# Mutating a minibinder against a Xanthobacter RelE/ParE toxin

The target, a type II toxin-antitoxin system RelE/ParE family toxin from Xanthobacter: MSFRLRATARRNIETIDAYLRAESPAAAVRTASRFLSTFERLSLFPYSGEPSSRPGVRVTAVPGTRYIVTYRVLPTRDVEVIAVIHSAQNRKT

The starting binder, 92 residues long: MSSLVEFLEKYSKRIKEIKKFLETITEDPEKVLSKFLKYGKKFREADPPLSKEERKEYIDLLKFLIKKAKKKDKELAEFFEEDLKAVEESEQ

In silico complex, binder last:
């Protein structure tokens, strides 16, 4: 059991990291650590997030940040991270 | 930049390797893995930081893992040694 990043999540993380590094390298480092710690927690406790309105998709906050993670639990018990989005961006596009 | 994503994906594979290794050296690999990840998180984030007692426990855990890994998986031993060096260099 571990975690995997879907292509959308990879792009989200790259964009967030690039933005933060331009604004505050210290904030970028802290946020990267919070992402890692969240993915570690999901790897150990796949069902620790909350169910969402989408079947099979779960959500959890990234502590210490304004980001949320959407993910699903695969048959292998690995977690697939679907997206990493800012909580204010949880709107229909 | 893709370097953070590359790090995360490599670390994901490392978690699987560590769990498999722990299954060969302890009866409760999930407990040891959880403790290892917990202390690693606290060391990286320092919010809250490791207490003096937790820091000693983390160092002792890393030394134990290194000793066991040197006999089975040199690359994994080197991985734990990097963590130990970082923790020991951070002492007050």
């Amino acid at each position: 059991m571990s975690f995997r990043l879907r292509a959308t999540a990879r792009r989200n993380i790259e964009t967030i990291d690039a933005y933060l590094r331009a604004e505050s390298p210290a904030a970028a480092v802290r946020t990267a650590s919070r992402f890692l710690s969240t993915f570690e927690r999901l790897s150990l406790f796949p069902y620790s997030g909350e169910p969402s309105s989408r079947p099979g998709v779960r959500v959890t906050a990234v502590p210490g940040t304004r980001y949320i993670v959407t993910y699903r639990v695969l048959p292998t018990r690995d977690v697939e991270v679907i997206a990493v989005i800012h909580s204010a961006q949880n709107r229909k596009t | 930049m893709s370097s953070l994503v590359e790090f995360l994906e490599k670390y994901s594979k490392r978690i699987k390797e560590i769990k498999k290794f722990l299954e060969t050296i302890t009866e409760d690999p999930e407990k040891v893995l959880s403790k290892f990840l917990k202390y690693g998180k606290k060391f990286r984030e320092a919010d809250p930081p490791l207490s003096k007692e937790e820091r000693k426990e983390y160092i002792d855990l890393l030394k134990f893992l290194i000793k066991k890994a040197k006999k089975k998986d040199k690359e994994l031993a080197e991985f734990f040694e990097e963590d130990l060096k970082a923790v020991e260099e951070s002492e007050q």

The binder presents two helices. The first lies against target residues including Phe3, Arg10, Ile13 and Leu36. The second follows the target helix that carries Ser33, Arg34, Ser37, Glu40 and Leu44.

All structures and binding verdicts here are computed, not measured. Each candidate mutates the binder and is compared with the reference, the best design so far, which is initially the starting sequence.

## Arg44→Asn

Upon Arg44→Asn, the complex is predicted to form far less readily. The binder's Arg44, on its second helix, hydrogen-bonds to target Ser33 and Ser37, rests against Leu36 and forms a salt bridge with Glu40. Asparagine is short and neutral, probably unable to span that network, and the model cannot place the candidate reliably.

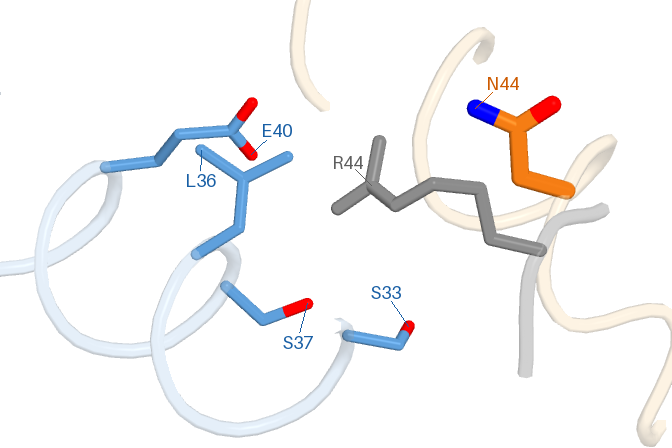
Arg44→Asn near target Ser33, Leu36, Ser37 and Glu40, with the old side chain gray, the new one orange and target residues blue. The close-ups each come from a single predicted structure, whose polar contacts are dashed; the text counts only contacts that most of the models share.

## Asp47→Glu

Bearing Asp47→Glu, the binder is expected to bind less strongly. This loop position forms a salt bridge with target Arg34 both before and after, so the contacts do not explain the decline.

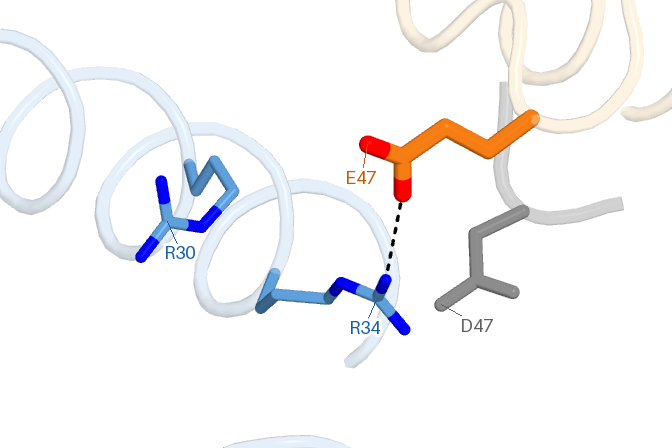
Asp47→Glu beside target Arg30 and Arg34.

## Ser12→Asp and Arg44→Gln

Ser12→Asp with Arg44→Gln is a probable large impairment, and no dependable pose emerges. Ser12, on the binder's first helix, nestles against target Phe3 and hydrogen-bonds to its backbone and to Ser2. Aspartate brings charge into that close fit, while glutamine cannot replace Arg44's salt bridge. Either could be responsible.

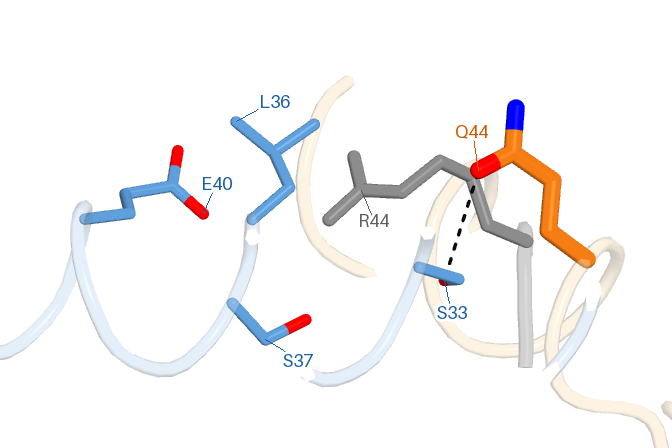
Arg44→Gln with target Ser33, Leu36, Ser37 and Glu40.

## Leu37→Gly

Per the model, Leu37→Gly greatly impairs recognition. Leucine on the second helix covers target Glu40 and Leu44, whereas glycine only grazes Glu40. The binder also loses contacts from Lys19 to target Met1, Glu45 to Ser37 and Asp47 to Arg34. Glycine removes a greasy surface and tends to destabilize helices, which may explain the spreading damage.

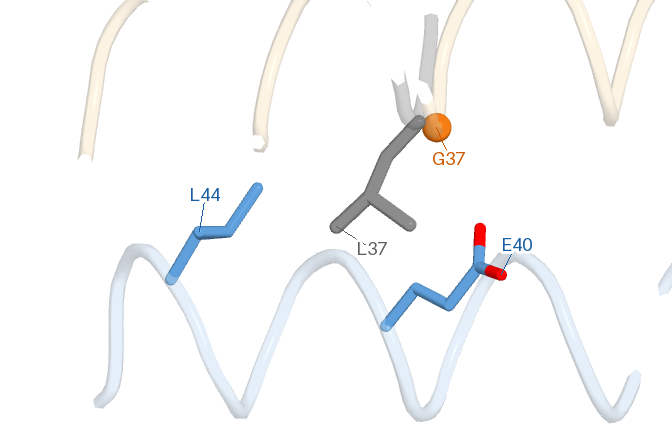
Leu37→Gly opposite target Glu40 and Leu44.

## Lys19→Ser and Leu37→Met

With Lys19→Ser and Leu37→Met, the modelled complex forms about as readily as before. Methionine keeps leucine's contacts with target Glu40 and Leu44, suggesting that another sizeable hydrophobic side chain can serve. Serine largely lets go of target Met1, which the binder's Leu33 now touches. Binder Glu9 loses target Leu5, and Ser12 loses one hydrogen bond to Ser2. Neither mutation is kept.

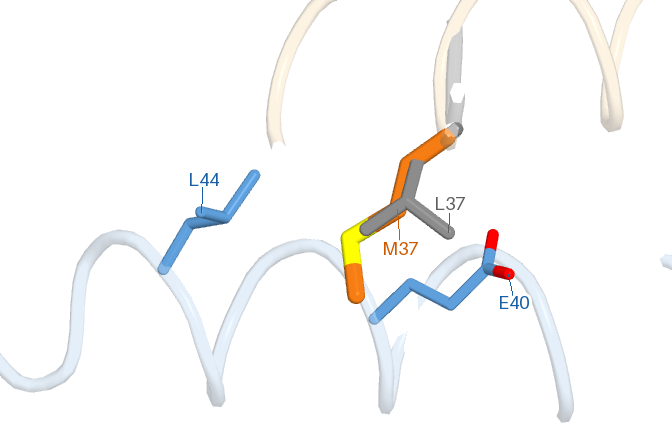
Leu37→Met against target Glu40 and Leu44.

## Lys16→Arg and Glu45→Asn

Carrying Lys16→Arg and Glu45→Asn, the binder is predicted to bind less strongly. Arginine preserves lysine's contact with target Ser2 and its salt bridge to Asp78. Asparagine still hydrogen-bonds to target Ser33 and Ser37 but gives up both packing and charge pairing with Arg34. That loss is a plausible cause, though the mutations are not separated and binder Lys19 also leaves target Met1.

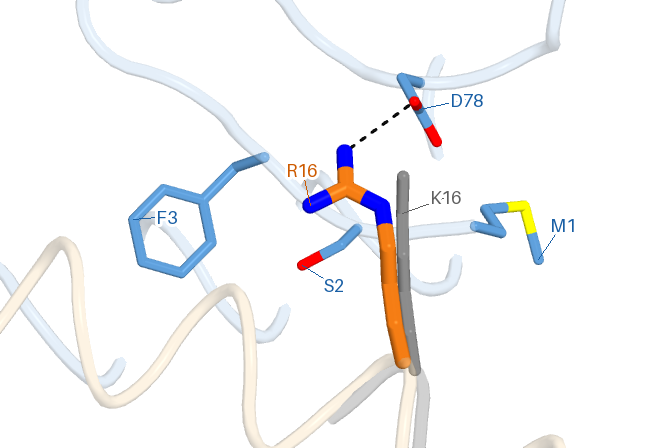
Lys16→Arg near target Met1, Ser2, Phe3 and Asp78.

## Val5→Leu and Glu9→Val

Val5→Leu with Glu9→Val is a probable major setback, leaving the binder's placement uncertain. On its first helix, Val5 fits against target Arg10, Ile13 and Glu14, while Glu9 touches Leu5 and pairs with Arg10. The candidate adds bulk at one position and removes charge at the other, and the blame cannot be divided.

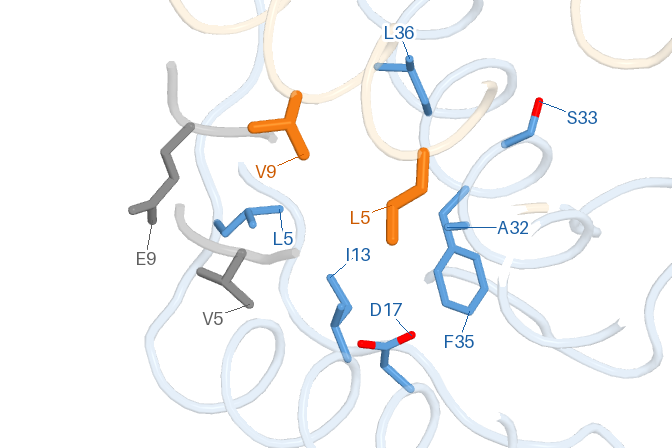
Val5→Leu and Glu9→Val laid onto the reference pose, with target Leu5, Ile13, Asp17, Ala32, Ser33, Phe35 and Leu36.

## Val5→Ile

According to the model, Val5→Ile severely impairs recognition. Isoleucine is just one carbon larger than valine, yet no trustworthy pose results. Together with the leucine candidate, this suggests little spare room among target Arg10, Ile13 and Glu14.

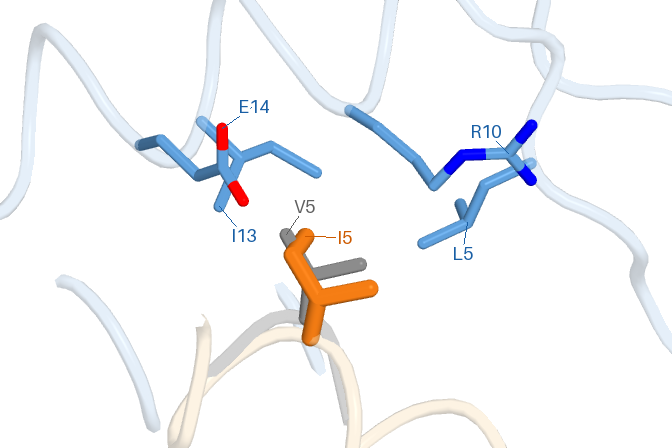
Val5→Ile among target Leu5, Arg10, Ile13 and Glu14.

## Ser12→Trp and Arg44→Leu

Upon Ser12→Trp and Arg44→Leu, the complex is predicted to form much less readily, with no reliable arrangement. Tryptophan may crowd target Ser2 and Phe3, and leucine cannot make arginine's polar bonds to target Ser33, Ser37 and Glu40. Either change might suffice.

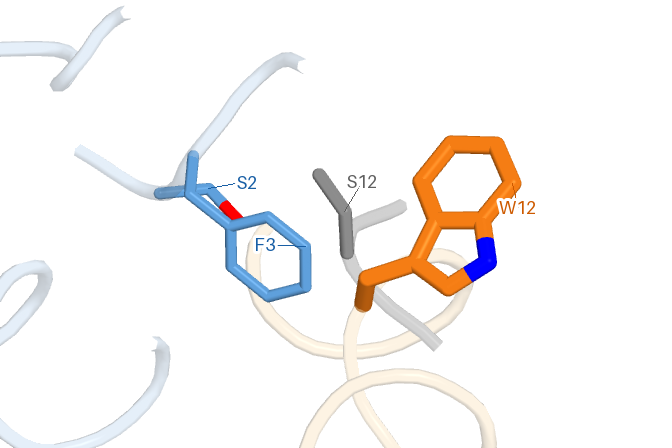
Ser12→Trp laid onto the reference pose, beside target Ser2 and Phe3.

## Glu9→Gln

Bearing Glu9→Gln, the binder is expected to bind far less strongly, and its pose becomes uncertain. Glutamine has nearly glutamate's shape without its charge, so this single mutation points to the salt bridge with target Arg10 as important.

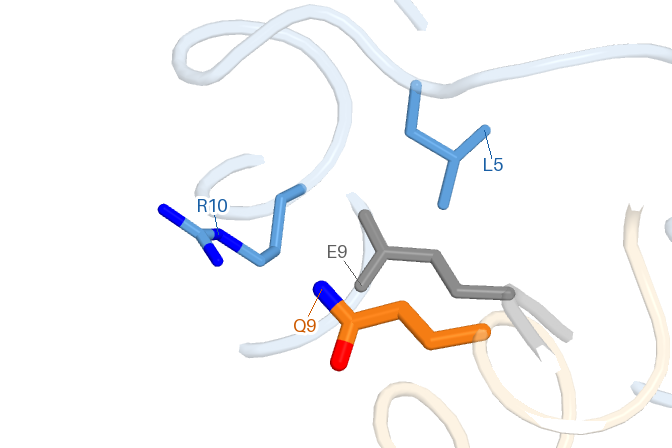
Glu9→Gln near target Leu5 and Arg10.

## Ser12→Asn

Ser12→Asn is a probable large impairment, again without a convincing pose. Asparagine can hydrogen-bond but needs more space than serine. Since aspartate and tryptophan are larger too, crowding against target Ser2 and Phe3 is a reasonable inference.

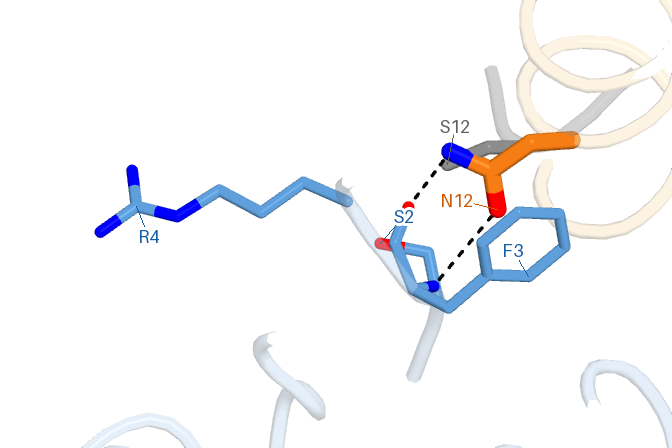
Ser12→Asn beside target Ser2, Phe3 and Arg4.

## Leu33→Phe

Per the model, Leu33→Phe sharply impairs recognition. The ring touches target Leu44, as leucine does, but farther along the binder both Glu45 and Asp47 lose their salt bridges to target Arg34. The extra bulk may shift the second helix.

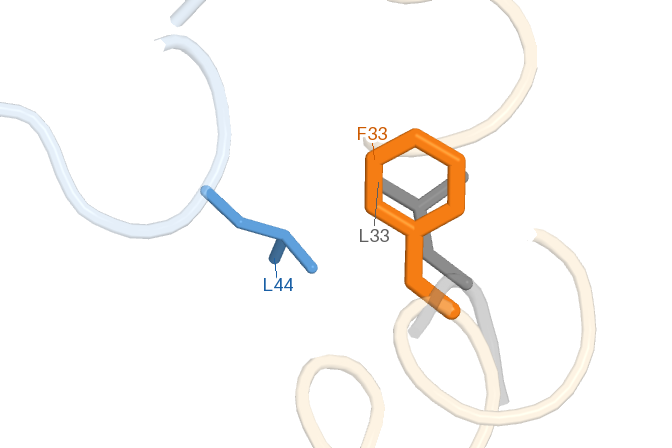
Leu33→Phe against target Leu44.

## Leu4→Lys

With Leu4→Lys, the modelled complex forms far less readily and has no dependable pose. The binder's Leu4 sits against target Ile13, Asp17 and Ala32. Although Asp17 offers an opposite charge, this partly hydrophobic spot seems to suit leucine much better than lysine.

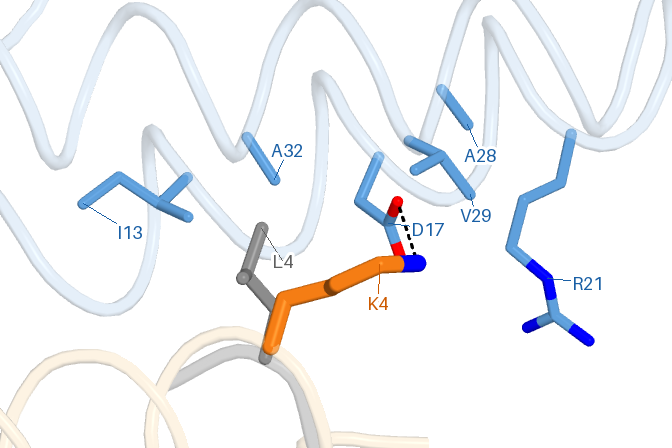
Leu4→Lys among target Ile13, Asp17, Arg21, Ala28, Val29 and Ala32.

## Ile15→Leu and Lys16→Arg

Carrying Ile15→Leu and Lys16→Arg, the binder is predicted to bind more strongly. Isoleucine rests on target Phe3, whereas leucine only brushes Ser2, Phe3 and Ser43. Arginine keeps the contact with target Ser2 and the bridge to Asp78, but approaches the like-charged Arg4. Binder Ser12 loses one hydrogen bond to Ser2.

These contacts do not explain the gain, and neither mutation can be credited alone. Both carry forward in the new reference.

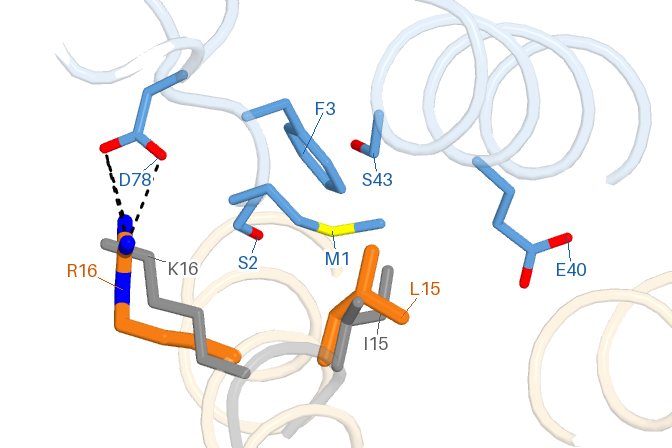
Ile15→Leu and Lys16→Arg with target Met1, Ser2, Phe3, Glu40, Ser43 and Asp78.

## Glu30→Phe

Glu30→Phe is a probable improvement. Glutamate at this position on the second helix has no lasting contact with the target, while phenylalanine reaches target Leu44 and Phe45. The ring likely helps by covering more hydrophobic surface beside the patch that binder Leu33 and Leu37 already hold. This candidate becomes the reference.

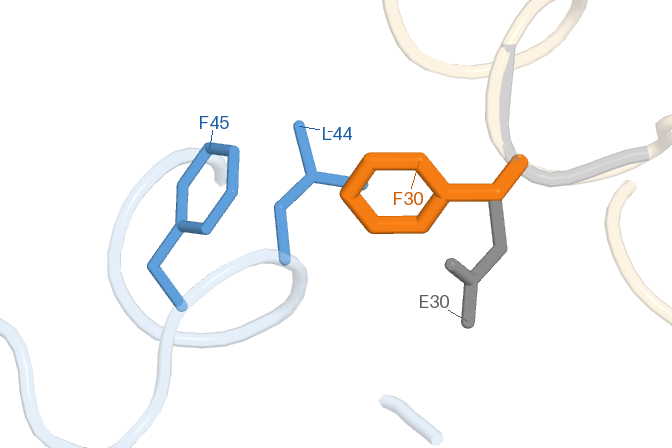
Glu30→Phe beside target Leu44 and Phe45.

## Phe7→Lys and Ser12→Ala

In the model, Phe7→Lys with Ser12→Ala probably leaves recognition intact. Lysine gives up phenylalanine's contact with target Leu36. Alanine loses serine's hydrogen bond to the backbone of target Phe3, yet still packs there and keeps its own backbone bond to Ser2. Binder Glu9 regains target Leu5.

Small size may therefore matter more than a hydroxyl at position 12, although the two mutations could offset each other. The reference is unchanged.

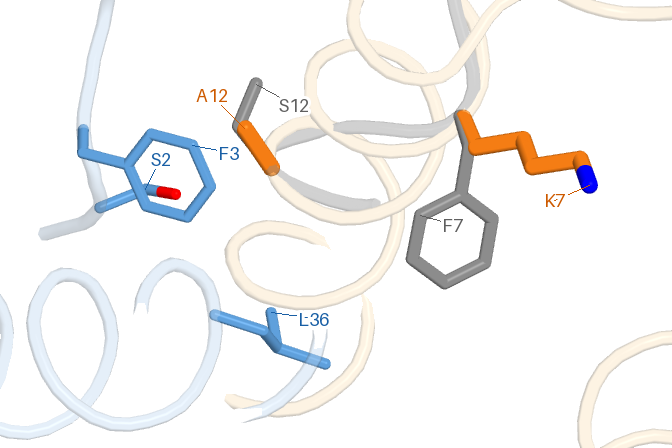
Phe7→Lys and Ser12→Ala near target Ser2, Phe3 and Leu36.

## The final design

The best design combines Ile15→Leu, Lys16→Arg and Glu30→Phe. It is predicted to bind far better than the start, with a confidently modelled interface.

Its sequence: MSSLVEFLEKYSKRLREIKKFLETITEDPFKVLSKFLKYGKKFREADPPLSKEERKEYIDLLKFLIKKAKKKDKELAEFFEEDLKAVEESEQ

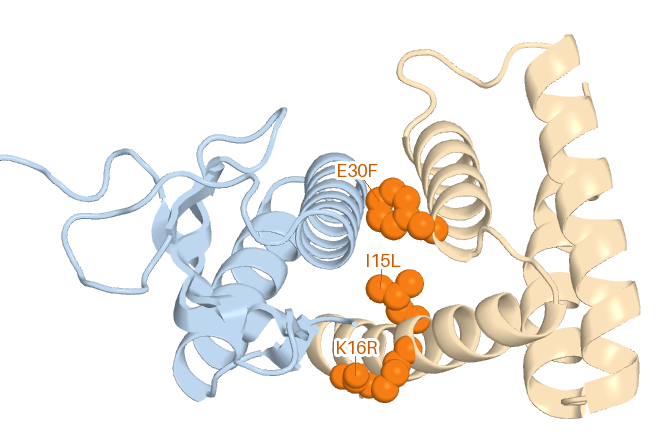
The whole final complex, with the target pale blue, the binder pale orange and the mutated side chains as orange spheres.

## What this target wants

On the binder's first helix, the predictions favor a close fit: leucine at position 4 against target Ile13 and Ala32, valine at 5, and a small residue at 12 beside target Ser2 and Phe3. Glu9 supplies a negative charge for target Arg10. Leu15 and Arg16 are favored as a pair, with the arginine bridging to target Asp78. Binder Leu8 and Tyr11 also line the interface but remain untested.

On the second helix, the predictions favor hydrophobic cover for target Leu44 and Phe45, with phenylalanine at 30, leucine at 33, and leucine or possibly methionine at 37. Farther along, they favor binder Arg44 reaching target Ser33, Ser37 and Glu40, and binder Glu45 and Asp47 facing target Arg34.

They argue against extra bulk at binder positions 5, 12 and 33, lysine at 4, glycine at 37, a longer acid at 47, and removing the charge at 9, 44 or, less certainly, 45.